Student: The target is a PAS domain-containing protein from Nisaea, with this sequence: MNSPDISIRDSLSSAGRDFLDYWLSLRAGRMMPDRAEFDPSNIKHLLPNIVIHELIAPDNIRLRLVGTAIVRHYGSESTGKNYLDFVEPDRRAKASKAIFLVRNHPAGMTVTLISSLDSGNLDFRQTVALPIGDERENRKFVYFCSTRQERSERSLTEPERLAVQNVMDRRFFDIGAGIPDFTD

The starting minibinder is: MSLREELEKLVKKMAKYKEFRRLAKQAKEALEYMDENDMSEEQADRTLAWLLRVLKKHVKKAKKKKKKR

The predicted pose of the binder on its target:
């Protein structure tokens, strides 16, 4: 009932659509599902592309889980660290505000990311972000499903640690509470 | 010269060299995404400036490696 305009669905990758559809199936008319309802066994094919953010404070967005397809960008030591440390300093406030709007408005968000890797390659990704609740412990989460925008071949023999990341395009979509007022 | 024109000129120059050909193609793909999507002028300019900075840094780094050899 609270998905009046999910027109963005057709613009998503296959994995992004599967993630959105699963999220919709869980929330059952509520604004968002609870973390306890999220069952990884139902989305095994998506798990490599999932990143979980815990929203602790405007300056502290903790990486709770980084999927295996993404961990090579952040490093295996990234779990528990602040996502904002990977964002260019002059863009951190905007990134934090956008992520908090996903959870608190709430709203869905698509982000097109372009990253510089230490190999000298660019990484081009589309990401879908959706809010997740935690009523038992009153924590706030945003789950991301991130996939490559595959248009060119690239060598996988070089290190691909993320050096710097840029939000190329960021758009909110309505999940039942309208679209927040946001200037990127 | 606009940021877009400056970036396109750099990408075209980089495409002439084997070591930069893939990076040039990736930058061109980013430009194509911007053309296919209705981005705000401010957001587009920010991305162009970012791309220019990144590409120039890689070209400068490669020149330093050649000088050391």
């Amino acid at each position: 009932m609270n998905s009046p305009d999910i027109s963005i669905r057709d613009s998503l990758s296959s994995a992004g659509r599967d993630f959105l559809d699963y999220w919709l199936s869980l929330r059952a008319g509520r604004m968002m599902p609870d973390r306890a309802e999220f069952d990884p066994s139902n989305i095994k094919h998506l798990l490599p592309n999932i990143v979980i953010h815990e929203l602790i404070a405007p300056d502290n967005i903790r990486l709770r889980l980084v999927g295996t397809a993404i961990v090579r960008h952040y490093g295996s030591e990234s779990t528990g660290k602040n996502y904002l440390d990977f964002v260019e300093p002059d863009r951190r406030a905007k990134a934090s505000k956008a992520i908090f709007l996903v959870r608190n408005h709430p709203a869905g968000m698509t982000v097109t990311l372009i990253s510089s890797l230490d190999s000298g390659n660019l990484d081009f990704r589309q990401t879908v972000a959706l809010p997740i609740g935690d009523e038992r412990e009153n924590r706030k989460f945003v789950y991301f499903c991130s996939t490559r925008q595959e248009r060119s071949e690239r060598s996988l023999t070089e290190p691909e640690r993320l050096a710097v990341q840029n939000v190329m395009d960021r758009r909110f979509f309505d999940i039942g509470a309208g679209i927040p007022d946001f200037t990127d | 010269m606009s940021l877009r024109e400056e970036l396109e000129k750099l990408v075209k120059k980089m495409a002439k060299y084997k070591e930069f050909r893939r990076l040039a193609k990736q930058a061109k793909e980013a430009l194509e995404y911007m053309d296919e999507n209705d981005m705000s002028e401010e957001q587009a300019d920010r991305t162009l400036a970012w791309l220019l900075r990144v590409l120039k840094k890689h070209v400068k780094k490669a020149k330093k490696k050649k000088k050391k050899r």

Tutor: All the structures and binding changes here are predicted, not measured.

Student: Is N37Y/R46D in the binder predicted to raise, lower or preserve binding?

Tutor: Lower it. Y37, on helix 2, gains a hydrogen bond to the target's T112, while the binder's Y33 loses its own to T112 and D169. On helix 3, D46 turns a like-charge encounter with the target's R91 into a salt bridge, but gives up R46's bonds to D184. Either trade could be costly. The starting design remains the incumbent, the best so far, on which each mutant is built.

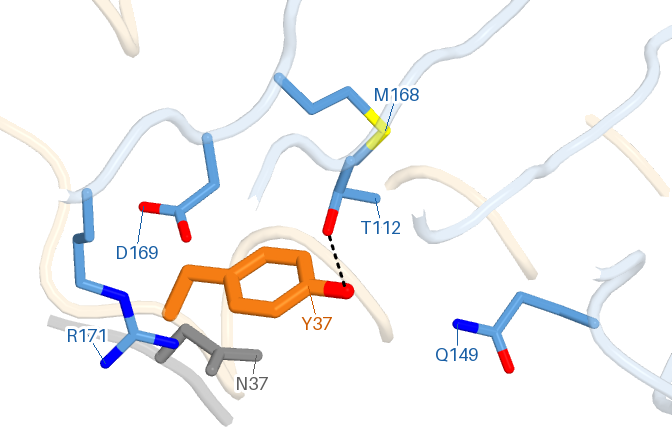
N37→Y is shown near T112 and D169, with the old side chain gray, the new one orange and target residues blue. Dashes in these pictures mark polar contacts in a single prediction; the text follows the consensus of the predictions, so the two can differ.

Student: Is the E36→D mutant expected to bind worse than the incumbent?

Tutor: No, they're comparable. Neither acid makes a lasting contact with the target from this spot on helix 2, so shortening it probably matters little. E36 stays.

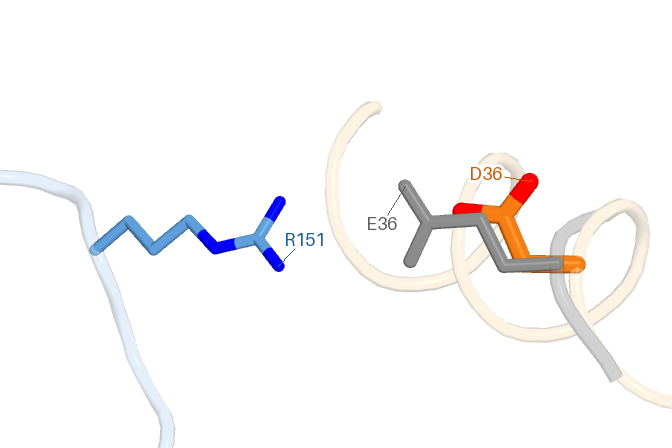
E36→D is shown with the target's R151.

Student: Where does R22→L fall in the predictions: stronger binder, weaker binder or no change?

Tutor: No change. Arginine and leucine on helix 2 both rest against the target's R154, so that contact apparently needs no charge. The substitution isn't kept.

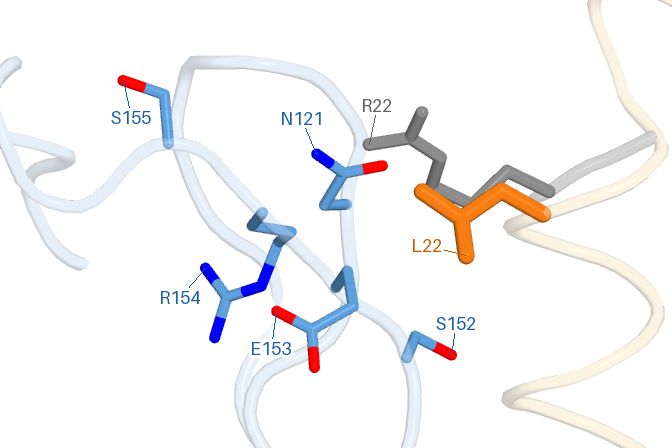
R22→L is shown beside the target's S152, E153 and R154.

Student: Imagine the incumbent with only N37→W/R46→D. How would its affinity compare?

Tutor: It is predicted to be lower. W37 lies against the target's D169 and R171, but the binder's Y33 again loses its bonds to T112 and D169, and D46 again trades D184 for R91. Both mutants combine an aromatic at 37 with aspartate at 46, so the blame can't be divided.

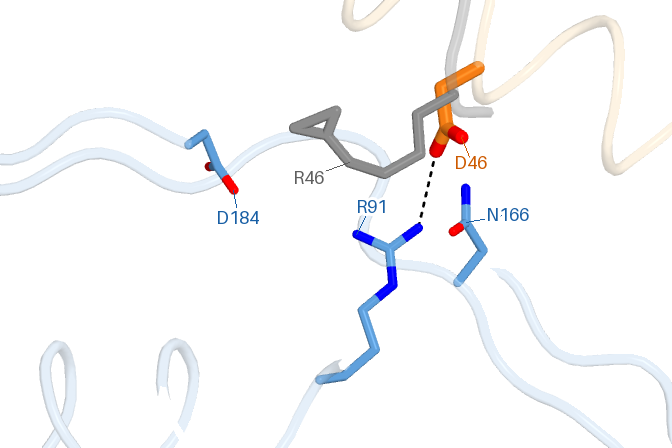
R46→D is shown with the target's R91, N166 and D184.

Student: True or false: Q26→W/E29→K binds less tightly in the model.

Tutor: True, far less tightly, with no reliable placement on the target. In the incumbent, Q26 hydrogen-bonds to the backbone of the target's L122, and E29 to S152 while touching R151. Tryptophan may be too bulky, and lysine may be repelled by R151, but there are no trustworthy new contacts to check.

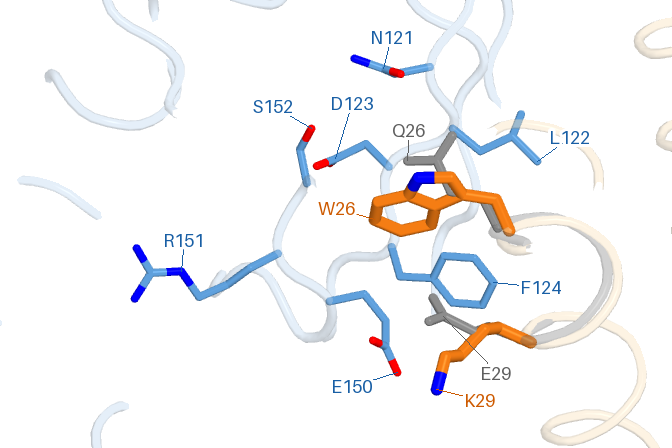
Q26→W/E29→K is shown near the target's L122, F124, R151 and S152.

Student: What does A30→Y/E32→F do to predicted binding?

Tutor: It lowers it sharply, again leaving the bound arrangement uncertain. A30 sits just off the target's I114, F124 and M168, where a tyrosine may not fit. Phenylalanine also cannot make E32's salt bridge to the target's R151.

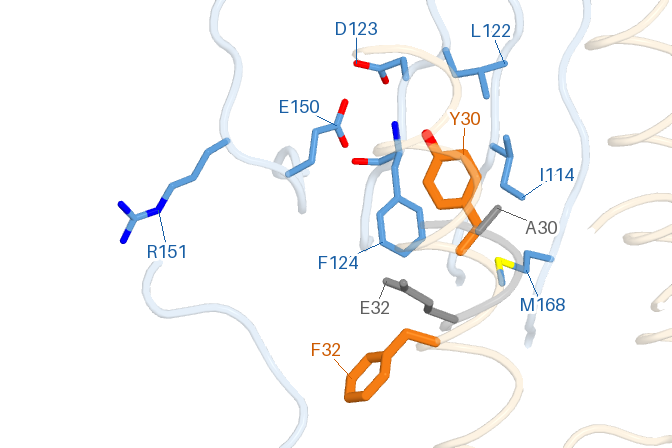
A30→Y/E32→F is shown with the target's I114, F124, R151 and M168.

Student: Does M39→V come out as a worse binder than the incumbent?

Tutor: No, it's predicted to be better. This residue, in the loop between helices 2 and 3, shifts its contact from the target's M168 to D169, and the binder's N37 gains a backbone hydrogen bond to R171. The shorter side chain may let the loop settle more comfortably. This mutant becomes the incumbent.

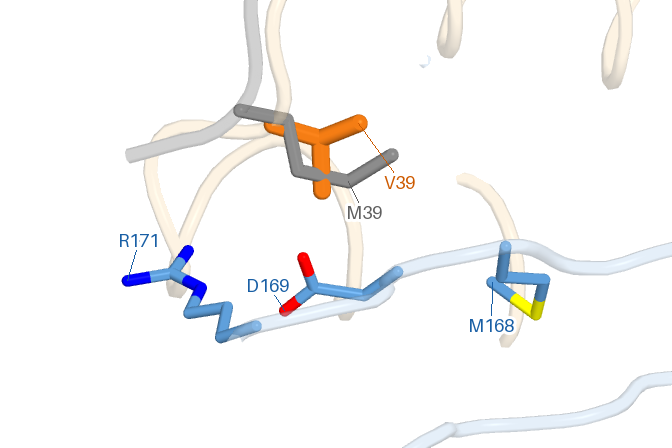
M39→V is shown beside the target's M168, D169 and R171.

Student: Sort R22→Y/V54→T/H58→F by predicted binding: stronger, weaker or unchanged?

Tutor: Unchanged. Y22 still meets the target's R154 but drops a backbone bond to E153. On helix 3, T54 only grazes the target's S116, while F58 replaces a hydrogen bond to S116 with packing against S116, G120 and N121. Gains and losses may cancel, and none of these is kept.

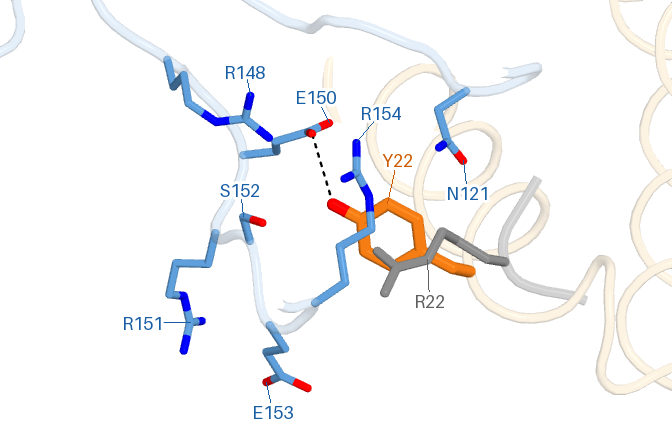
R22→Y is shown near the target's E150, E153 and R154.

Student: Suppose Y33→F is the only difference from the incumbent. What affinity is expected?

Tutor: Roughly the same. The hydrogen bonds to the target's T112 and D169 go with the hydroxyl, but the ring still sits against T112, M168 and D169. The hydroxyl seems dispensable, so losing those bonds probably doesn't by itself explain the mutants at 37 and 46. Y33 stays.

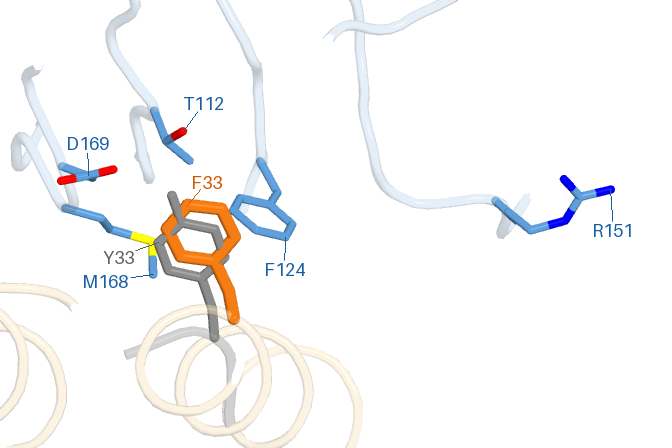
Y33→F is shown with the target's T112, M168 and D169.

Student: True or false: L23→N/W50→F is predicted to bind less tightly.

Tutor: False; it is predicted to bind more tightly. N23 exchanges leucine's contact with the target's L122 for a hydrogen bond to the G120 backbone. F50, on helix 3, keeps tryptophan's hold on the target's S115, S116, V164 and N166 but releases I114, L122 and Q165, and the binder's L51 now reaches L122. The smaller ring may let the helix sit better, though neither substitution can be credited alone. Both join the incumbent.

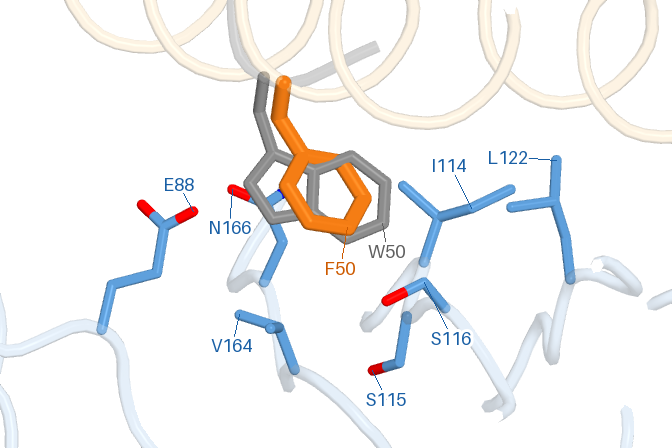
W50→F is shown among the target's S115, S116, L122, V164 and N166.

Student: Should we expect E42→Q/F50→V to raise, lower or preserve binding?

Tutor: The prediction is a large drop. Residue 42 only skims the target's D184 in either form. V50 keeps N166 but loses S115, S116 and V164, which suggests valine is too small to cover these target strands.

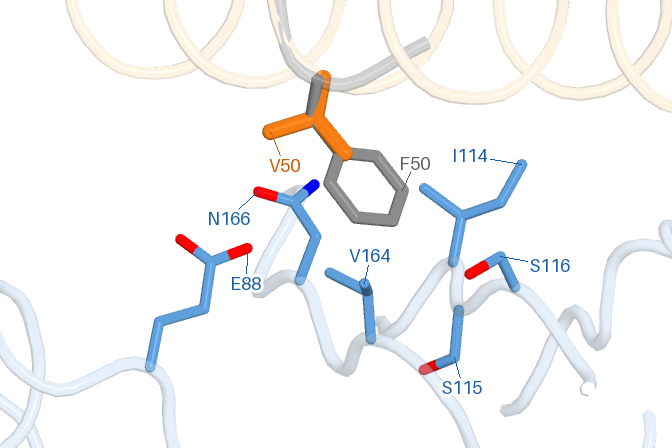
F50→V is shown with the target's S115, S116, V164 and N166.

Student: Is R46→Q/F50→M modelled as worse than the incumbent?

Tutor: Yes, far worse. M50 retains the target's S115, S116 and N166 but misses V164. Q46 removes the like charge near R91, along with the bond to D184's backbone. A flexible chain may be a poor stand-in for a flat ring, though losing the arginine could also contribute.

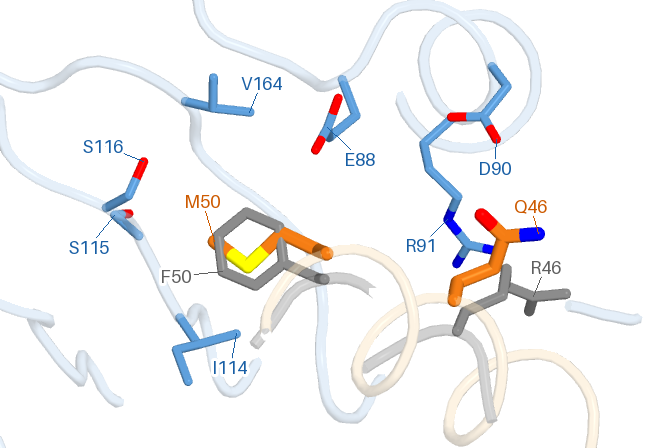
R46→Q/F50→M is shown near the target's R91, S115, S116 and V164.

Student: Which bin do the predictions give Q43→A/L51→I: stronger, weaker or no change?

Tutor: Weaker. Alanine loses Q43's hydrogen bond to the backbone of the target's V167 and most of its contact with M168. I51 keeps the target's I114 but lets go of L122. Both changes thin out helix 3's contacts, so either could be responsible.

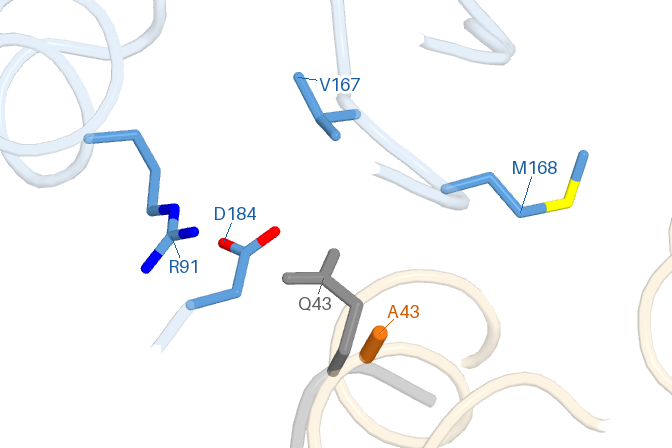
Q43→A is shown with the target's V167, M168 and D184.

Student: Picture the incumbent carrying R22→S/N23→P/Q26→L. How does the computed affinity compare?

Tutor: It's higher. S22 gives up a salt bridge to the target's E150, but removes a positive charge near R148 and R154 and hydrogen-bonds to N121. P23 leans on N121 instead of bonding to G120. L26 loses glutamine's hydrogen bonds yet lies against L122 and E150, and the binder's A30 gains contact with I114. Helix 2 may fit more snugly this way, though no single substitution is isolated. This is the new incumbent.

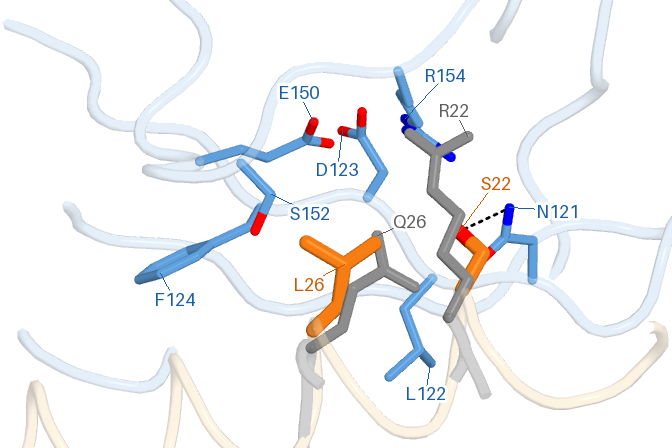
R22→S and Q26→L are shown near the target's N121, L122, E150 and R154.

Student: True or false: E29→R/E36→H/E42→P weakens predicted binding.

Tutor: False; it is roughly equal. R29 keeps the target's F124 and swaps R151 for a salt bridge with E150, while P42 has no lasting contact. The salt bridges to R151 from binder positions 32 and 36 both vanish, so they may be minor or offset by the new one. Tolerance of a positive charge at 29 also points toward tryptophan as the problem in Q26→W/E29→K. The incumbent stands.

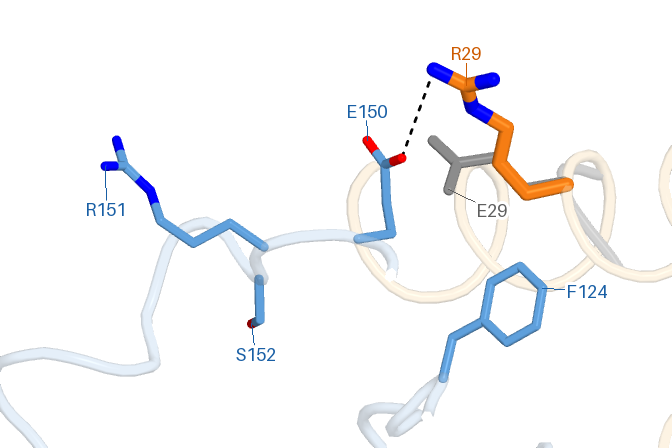
E29→R is shown with the target's F124, E150 and R151.

Student: Does E32→G/D38→L move predicted binding up, down or neither?

Tutor: Neither, so it isn't kept. Glycine drops the salt bridge to the target's R151, and loop residue 38 only brushes R171 before and after. That bridge again looks expendable, making tyrosine's bulk the likelier trouble in A30→Y/E32→F.

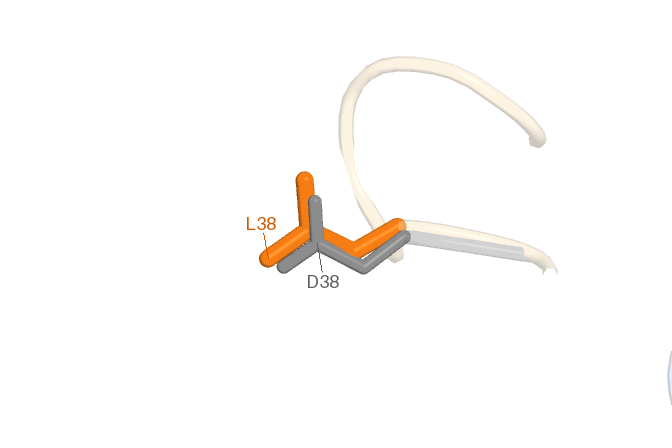
D38→L is shown with no target residue close enough to draw.

Student: Is E32→I/M34→N/L55→N expected to bind worse than the incumbent?

Tutor: Yes, worse. I32 loses the bridge to the target's R151, as glycine did without evident cost, and the binder's E29 loses R151 too. N34 and N55 scarcely reach the target's M168 and L122, which methionine and leucine covered. Putting polar amides against those greasy side chains is the more plausible cause.

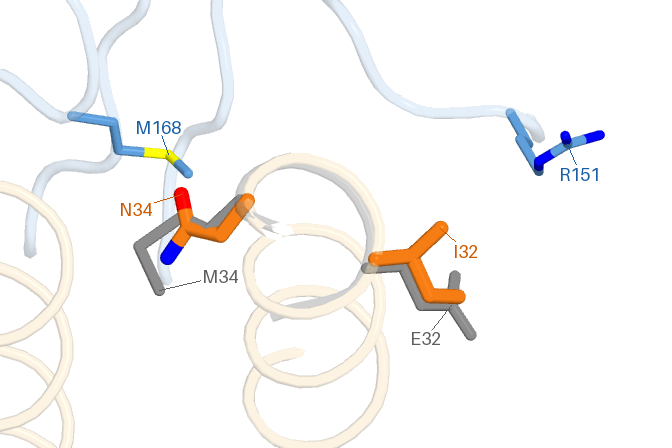
M34→N/E32→I is shown with the target's M168 and R151.

Student: And P23→I: predicted stronger, weaker or no change?

Tutor: Weaker. Isoleucine keeps the target's N121 and adds L122, but the binder's S22 loses its hydrogen bond to N121, and E29 and E32 lose their bonds to R151. Proline may hold this stretch of helix 2 in a more suitable position, which extra packing doesn't make up for.

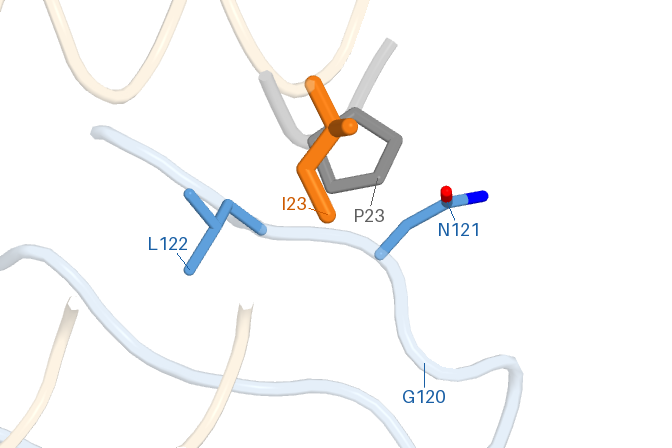
P23→I is shown beside the target's G120, N121 and L122.

Student: Which design is best overall?

Tutor: The incumbent, predicted to bind far better than the start, with a confidently modelled interface. It carries R22→S/L23→P/Q26→L/M39→V/W50→F, and its sequence is: MSLREELEKLVKKMAKYKEFRSPAKLAKEALEYMDENDVSEEQADRTLAFLLRVLKKHVKKAKKKKKKR

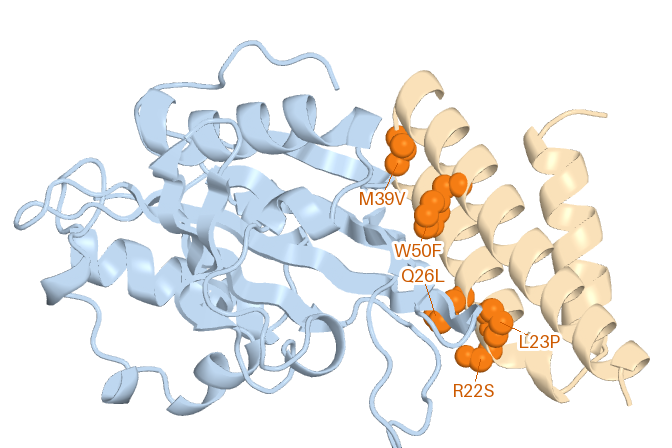
The final complex is shown with the target pale blue, the binder pale orange and side chains that differ from the start as orange spheres.

Student: What does this target want from a binder?

Tutor: The predictions favor two helices covering its strands, especially around L122 and M168. On the binder's helix 2, they favor serine at 22 and proline at 23 against the target's N121, leucine at 26 against L122, a small residue at 30, a ring at 33 and methionine at 34 over M168. Valine suits loop position 39.

On helix 3, they favor phenylalanine at 50 over the target's S115, S116, V164 and N166, leucines at 51 and 55 against L122, and glutamine at 43 and arginine at 46 reaching D184. Binder positions 32, 36 and 38 look tolerant, and the hydroxyl at 33 optional.

They argue against large aromatics at 26 or 30, an aromatic at 37 combined with aspartate at 46, valine or methionine at 50, asparagine at 34 or 55, and isoleucine in place of P23. Apart from those on V39, the ring at 33, E36 and P23, these lessons rest mostly on combined substitutions, so they remain inferences.